# A nanobody against the loops of a bacterial carboxypeptidase family protein

A tyrosine near the target's C-terminus marked the site, lying between a tryptophan-bearing loop and a loop carrying leucine and isoleucine. The target was a carboxypeptidase family protein from Alphaproteobacteria, possibly just one domain of it, and the binder was a nanobody. Every structure and outcome here was computed, and none was confirmed by experiment.

Target sequence: MIRPALVLLLLGLSAGITQAQSPSATISGELSYPSDHIPQDLRICAISLLTREGICTSRKTRRGRVTRYELKVPPGSYHVHATTAEWDGPPAYYSEFVTCGLDIKCPSHKPIAVTVKAGERRDGVHPGDWYAN

Starting nanobody: QVQLQESGGGLVQPGGSLRLSCAASGSISNVLAMGWYRQTPGNQRELVATITITGNSIYADSLKGRFTISRENAENTVYLQMNSLKPEDTAIYYCKYLTLREGFGFEEYWGQGTQVTVSS

Computed backbone of the complex, before any changes:
């Protein structure tokens, strides 16, 4: 009398592949475009300064005349820009031109690094520099 | 006080051409973009073309290839070359200047409009 041993190969539950995910941060701001509308395909990207990878959205929220975006990103440092297919110029960055002073006399178009910590909400990141070369 | 004045409109036969121009009366600073819009009766004003201070252009898809926007750097003058005109191009054409105001934000200046009529 020989019982066949059922070899139950319990490949253990995949619990051994738990990667700790960084708590996300939020980057948000207002959108603009040198036209009477915001293009429906406008895409906002946070480009990691460390990895050079982009996290992007085309989701927009309009309230009255203000159109906004929100991105959830890992903690880190980013350049934020907007692009659209109809635009033949460079991407519109959140840049020193956007935030500089009170007028165009501040001629810098240098992208601004946006550094966010876990759980942080950073508002006021406006990727609106459509006026760079 | 800045006023915008369009010129170059009129009556033209189908297949013809017109060149619109727009100039500011007076000093205007911080111009970021200049453009052309058109409006037909019963419809909303629509984009024709925009050109930025750096020379980047945006066209309505249906007009690309027939219409060309350009600018004169020294005088902040904007032009619209309209070729192969069709009856459906009949509209009032408005120029617009977009300026950066002190304290952040934008101001729009609009012309009074010029009539373009394409009819045989």
């Amino acid at each position: 009398m020989i019982r066949p041993a059922l070899v139950l190969l319990l490949l253990g539950l995949s619990a051994g592949i738990t990667q700790a995910q960084s708590p996300s941060a939020t980057i948000s701001g207002e959108l603009s475009y040198p036209s009477d509308h915001i293009p429906q395909d406008l895409r906002i990207c946070a480009i990691s300064l460390l990895t050079r990878e982009g996290i992007c959205t085309s989701r927009k929220t309009r309230r009255g005349r203000v159109t906004r975006y929100e991105l959830k990103v890992p903690p880190g440092s980013y350049h934020v820009h907007a692009t659209t297919a109809e635009w033949d110029g460079p991407p519109a960055y959140y840049s020193e031109f956007v935030t500089c002073g009170l007028d165009i006399k501040c001629p810098s178009h240098k992208p601004i690094a946006v550094t966010v910590k876990a759980g942080e909400r950073r508002d006021g990141v406006h990727p609106g520099d459509w006026y760079a070369n | 006080q800045v006023q915008l004045q369009e010129s170059g409109g009129g009556l033209v036969q189908p297949g013809g051409s017109l060149r619109l121009s727009c100039a500011a009366s007076g000093s205007i600073s911080n111009v970021l973009a200049m453009g052309w819009y058109r409006q037909t009766p019963g419809n909303q004003r629509e984009l024709v073309a925009t050109i930025t201070i750096t020379g980047n252009s945006i066209y309505a898809d249906s007009l690309k290839g027939r219409f060309t926007i350009s600018r004169e750097n020294a005088e902040n003058t904007v032009y619209l070359q309209m070729n192969s005109l069709k009856p459906e191009d009949t509209a009032i054409y408005y120029c617009k200047y977009l300026t950066l105001r002190e304290g952040f934000g934008f101001e729009e200046y609009w012309g009074q409009g010029t009539q373009v009529t394409v009819s045989s």

Numbering is sequential along each chain and follows no antibody scheme. All edits were to the binder, and each variant was built on and compared with the best design so far, called the template.

## CDR1 and the CDR3 loop

N30D changed a CDR1 asparagine that rested against target I104. The predicted interaction with the target was weakened, and no reliable pose emerged. A new negative charge near target D103 may have been unwelcome.

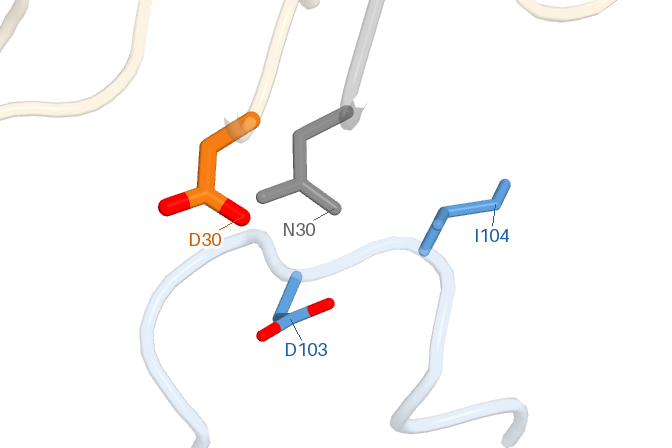
N30D beside target D103 and I104, with the old side chain in gray, the new one in orange and target residues in blue. These views use one predicted model apiece and draw its polar contacts as dashes; the discussion ignores those that don't recur across predictions.

R101G/F106L altered CDR3, where the arginine grazed target L102 and the phenylalanine grazed target S32 and Y131. Predicted binding went up, and the variant became the template. Binder G101 made no lasting contact, and L106 only brushed target L102 and Y131. Shedding poorly engaged bulk may have helped, though neither edit was tested alone.

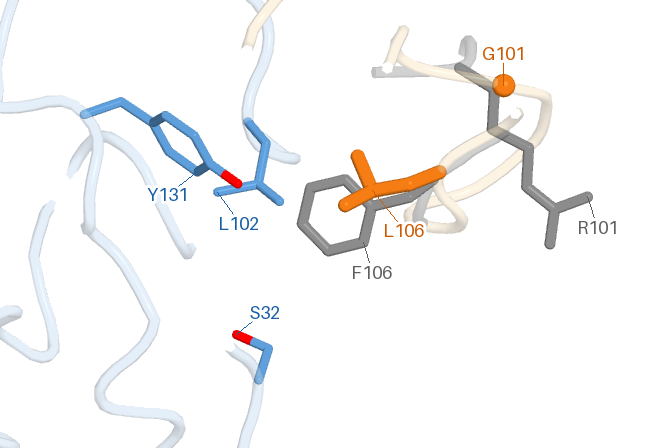
R101G/F106L with target S32, L102 and Y131.

## The aromatic face under CDR1 and CDR2

L32R/I58V replaced a CDR1 leucine lying on target F97 and Y131, and a CDR2 isoleucine lying on target Y33 and W87. The variant was modelled as a severely compromised binder. R32 kept Y131 and hydrogen-bonded to the backbone of target L102 but left F97, while V58 traded Y33 for target E86. Binder N30 and L100 also lost contacts. New polar links, including a salt bridge from binder K64 to target D88, apparently could not replace the lost packing.

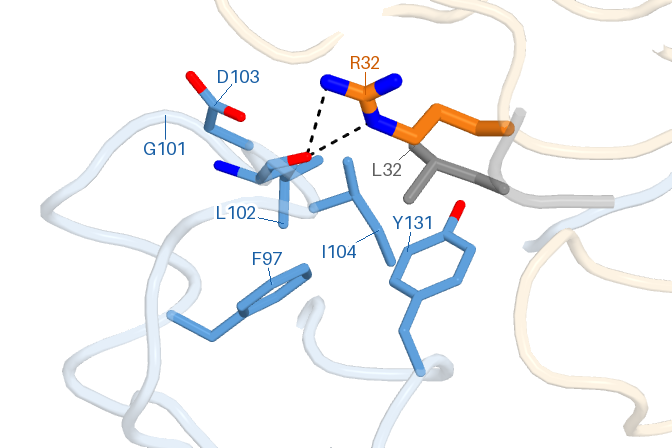
L32R with target F97, G101, L102, D103, I104 and Y131.

N56G removed a CDR2 side chain that leaned on target W87 and hydrogen-bonded to target D88. Predicted affinity fell sharply. Glycine held no stable contact, and although binder T54 and L100 gained some, uncovering the tryptophan probably cost more.

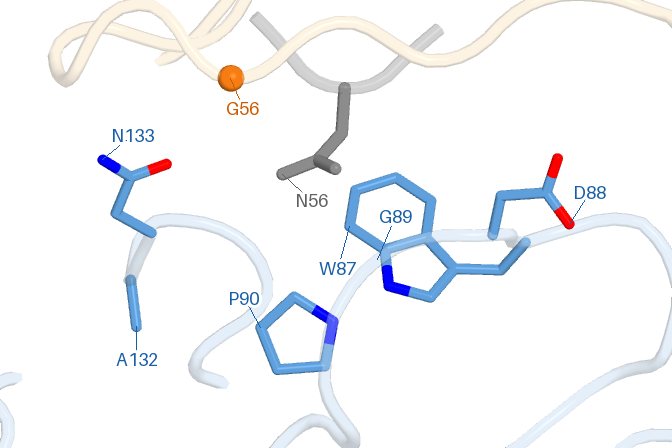
N56G with target W87, D88, G89, P90, A132 and N133.

L32M/T54I changed the leucine on target F97 and Y131 together with a CDR2 threonine, also on Y131. The resulting binder was expected to be far looser than the template and could not be placed with confidence. Both edits added size around the same ring, so crowding was plausible, but their effects could not be separated.

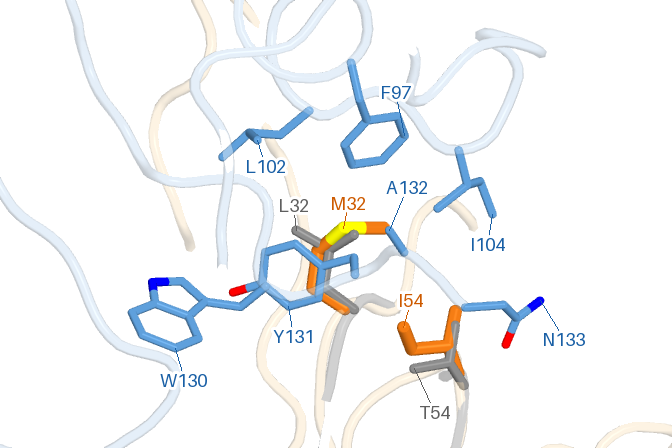
L32M/T54I, laid onto the template's pose, with target F97, L102, I104, W130, Y131, A132 and N133.

## CDR3 at the rim

F104G removed a CDR3 ring that only skimmed target V98. The modelled interaction was strengthened, and the edit was carried forward. Glycine made no persistent contact, so the contacts did not explain the gain; the loop may simply have settled more easily.

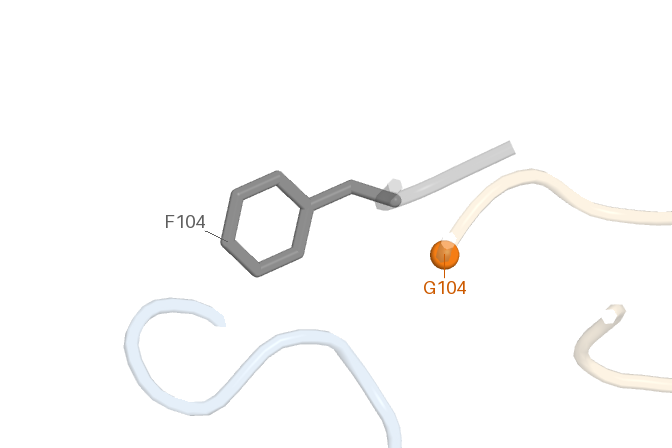
F104G, with the old binder laid onto the new pose and no target residue near enough to draw.

L100A shortened a CDR3 leucine that sat against target G101 and D103. Computed binding rose, making this the new template. Alanine now packed against target L102, while binder N30 reached target D103 and binder L98 reached target P34. The smaller side chain probably let its neighbours seat more closely.

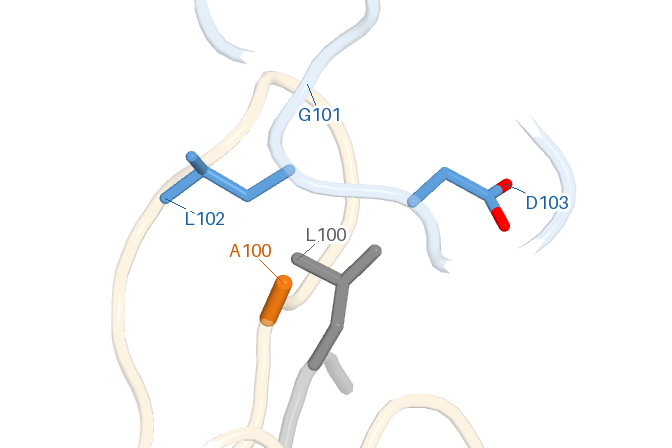
L100A with target G101, L102 and D103.

E102P replaced a CDR3 glutamate that had no regular contact with the target. The variant was predicted to be a much poorer binder. Proline made no lasting contact either, but the pose shifted, parting binder N30 from target D103 and binder T54 from target Y131. Its constrained backbone may have reshaped the loop.

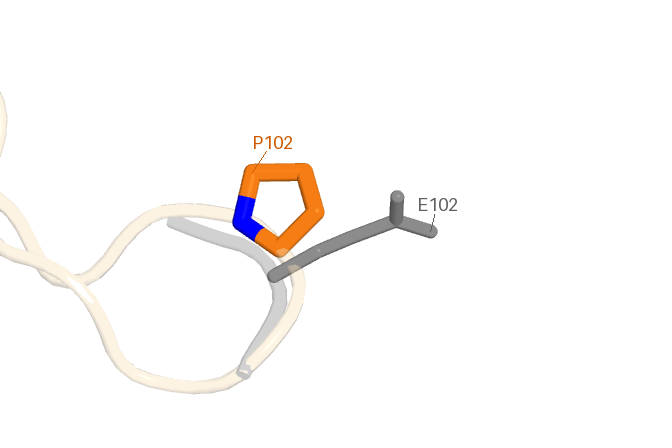
E102P, with the old binder laid onto the new pose and no target residue near enough to draw.

## CDR2 and the pocket around Y131

I58Q put an amide in place of the isoleucine spanning target Y33 and W87. Predicted affinity was heavily compromised. Glutamine still lay on Y33 and hydrogen-bonded to it and to target E86, but it left W87, and binder T54 slid from target Y131 to A132 and N133. Hydrogen bonds seemed a poor exchange for nonpolar cover of the aromatic rings.

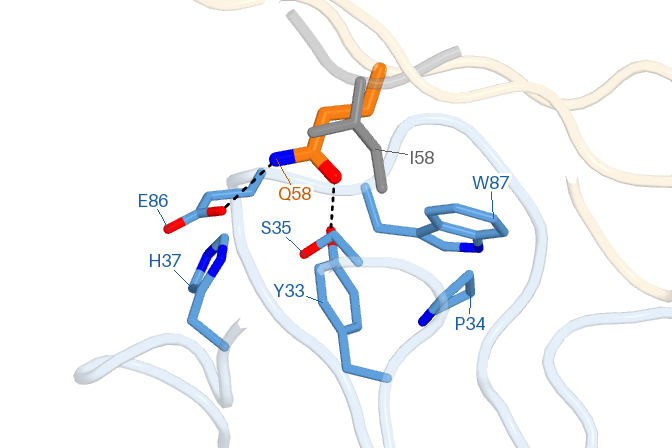
I58Q with target Y33, P34, S35, H37, E86 and W87.

L32Y/G104Y replaced the leucine now nestled among target F97, L102 and Y131, and the CDR3 glycine that by then brushed target G101 and L102. The model gave a far looser binder than the template, with no trustworthy pose. Tyrosine may have overfilled the leucine's pocket, though either new ring could have contributed.

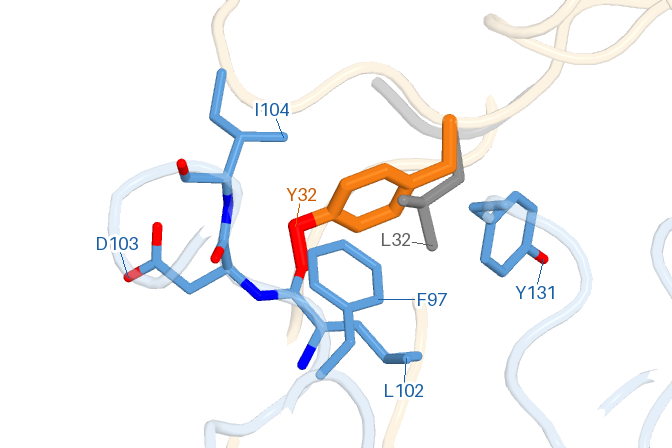
L32Y with target F97, L102, D103, I104 and Y131.

T54F enlarged the threonine resting on target Y131. The predicted interaction was greatly weakened, and the pose became uncertain. Together with the variant containing T54I, this suggested little room for a larger hydrophobic group, or a need for threonine's hydroxyl.

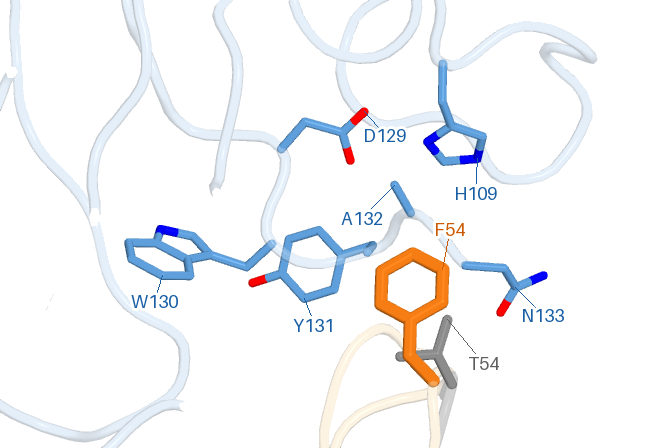
T54F, laid onto the template's pose, with target H109, D129, W130, Y131, A132 and N133.

## The edges of the site and the central residues

K96N changed a lysine at the base of CDR3 that lightly touched target S35 and D36. Expected binding went down. Asparagine kept no stable contact, and losing a positive charge near D36 may have mattered.

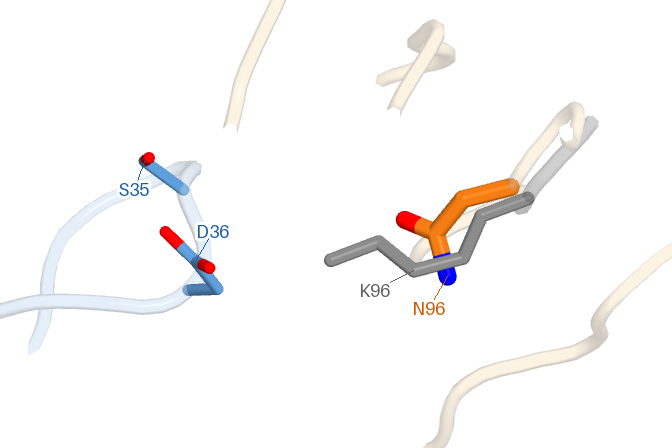
K96N with target S35 and D36.

L32Y/T50W changed the leucine among target F97, L102 and Y131, and a CDR2 threonine that grazed target P34 and S35. The variant was modelled as a badly compromised binder, without a dependable pose. This second result with Y32 again suggested crowding, although the tryptophan could also have been responsible.

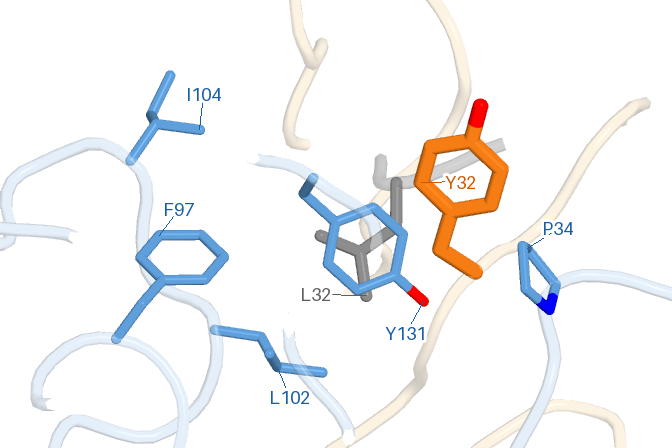
L32Y with target P34, F97, L102, I104 and Y131.

V31Y enlarged a CDR1 valine that just reached target I104. Predicted affinity was reduced. The tyrosine found no steady partner, and binder L98 came off target P34, perhaps because the neighbouring loops were displaced.

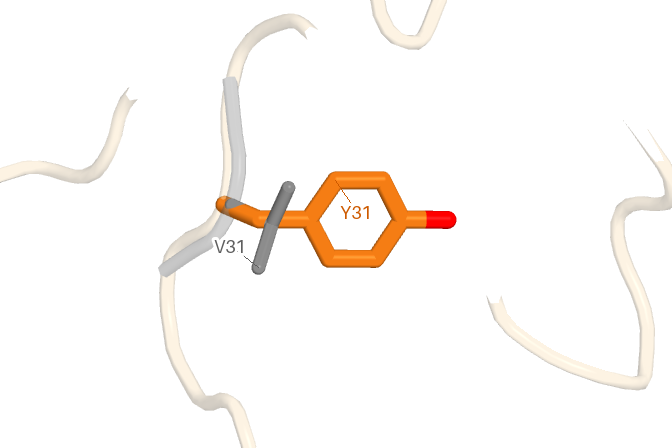
V31Y, with no target residue near enough to draw.

I58L/L106V altered the isoleucine on target Y33 and W87, and the CDR3 leucine that skimmed target S32 and L102. The resulting binder was predicted to be looser than the template. L58 kept only Y33, and V106 merely brushed target L102. Binder N30 left target D103, and binder T54 moved from target Y131 to N133. Like valine and glutamine, leucine did not span both rings, hinting that isoleucine's shape mattered, though the second edit clouded this.

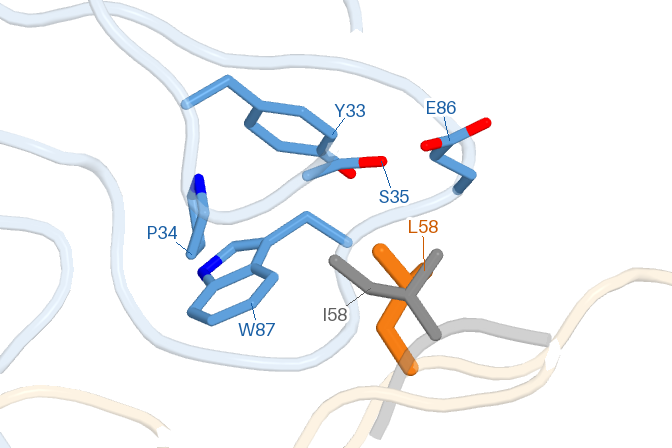
I58L with target Y33, P34, S35, E86 and W87.

V31L/L32E changed the valine beside target I104 and the leucine among target F97, L102 and Y131. The computed interaction was much weakened, and no convincing pose was found. Burying a carboxylate in that nonpolar pocket was the likelier cause, although V31L was not tested alone.

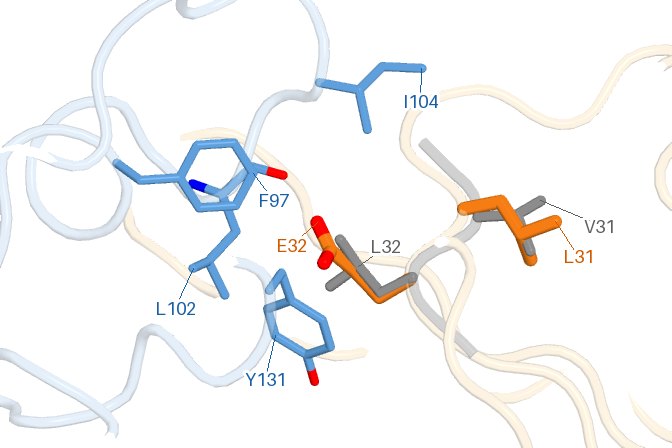
V31L/L32E, laid onto the template's pose, with target F97, L102, I104 and Y131.

I53V/G104I changed a CDR2 isoleucine that grazed target I104, and the CDR3 glycine near target G101 and L102. Predicted binding stayed about level, and the template was kept. V53 packed against target Y131, the binder's new I104 against target E30, S32 and H126, and binder T54 against target N133. The added contacts brought no net gain, but suggested that binder position 104 could accommodate some bulk.

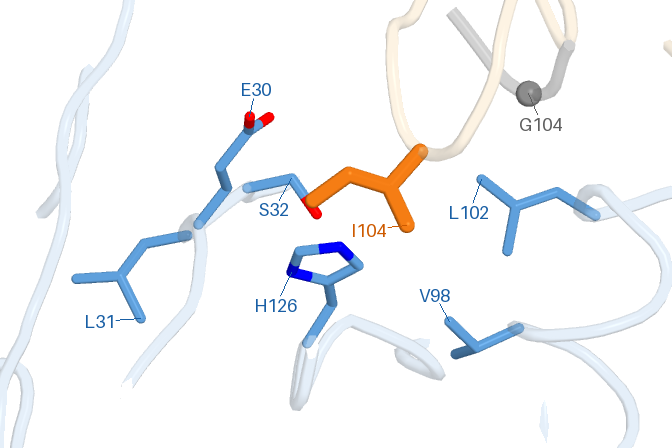
G104I, with the old binder laid onto the new pose, beside target E30, L31, S32, V98, L102 and H126.

I53V/N56G combined the edit beside target I104 with removal of the asparagine resting on target W87. The variant was predicted to be a poorer binder. V53 only brushed target Y131 and G56 only brushed W87, while binder T54 gained packing and a backbone hydrogen bond at target A132. As with N56G alone, reduced cover of W87 was the probable cost.

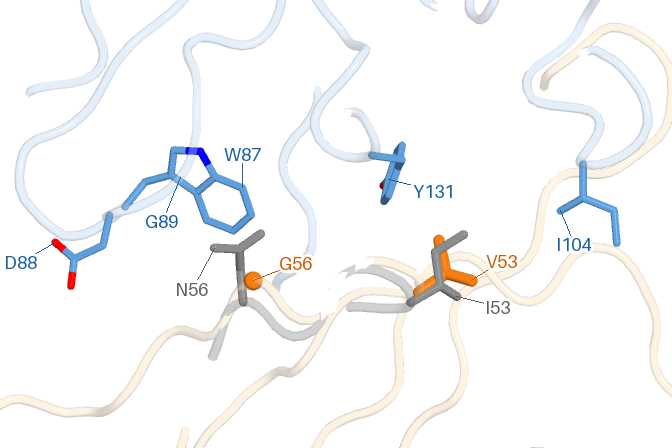
I53V/N56G with target W87, D88, G89, I104 and Y131.

## What the target wants

The best design carried R101G/F106L, F104G and L100A, all in CDR3. It had a confidently modelled interface and was predicted to bind far better than the starting nanobody.

Best design: QVQLQESGGGLVQPGGSLRLSCAASGSISNVLAMGWYRQTPGNQRELVATITITGNSIYADSLKGRFTISRENAENTVYLQMNSLKPEDTAIYYCKYLTAGEGGGLEEYWGQGTQVTVSS

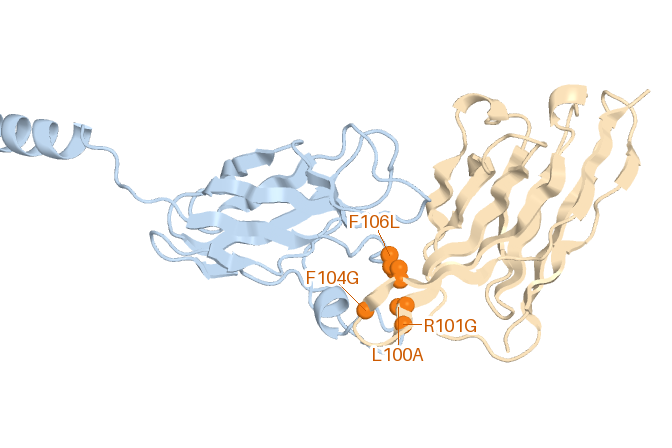
The final complex, with the target in pale blue, the binder in pale orange and the side chains that differ from the start as orange spheres.

The predictions favored compact side chains fitted closely to the target's aromatic residues. Binder L32 filled the pocket of target F97, L102 and Y131, and every variant replacing it fared far worse, though always alongside another edit. In CDR2, the small T52 lay on target P34, W87 and Y131, and T54 on Y131. N56 covered target W87, and the branched, nonpolar I58 spanned target Y33 and W87.

At the edges, binder N30 and framework Y37 hydrogen-bonded to the backbone of target I104 and D36, respectively. The models preferred a neutral amide at binder position 30, valine at 31 and lysine at 96. They also favored a trimmed CDR3, with L98 on target P34, A100 on target L102, glycines at 101 and 104, and leucine at 106.

The predictions argued against charge or aromatic bulk at binder position 32, larger hydrophobic groups at 54, glycine at 56, proline at 102, and giving up aromatic packing for new hydrogen bonds.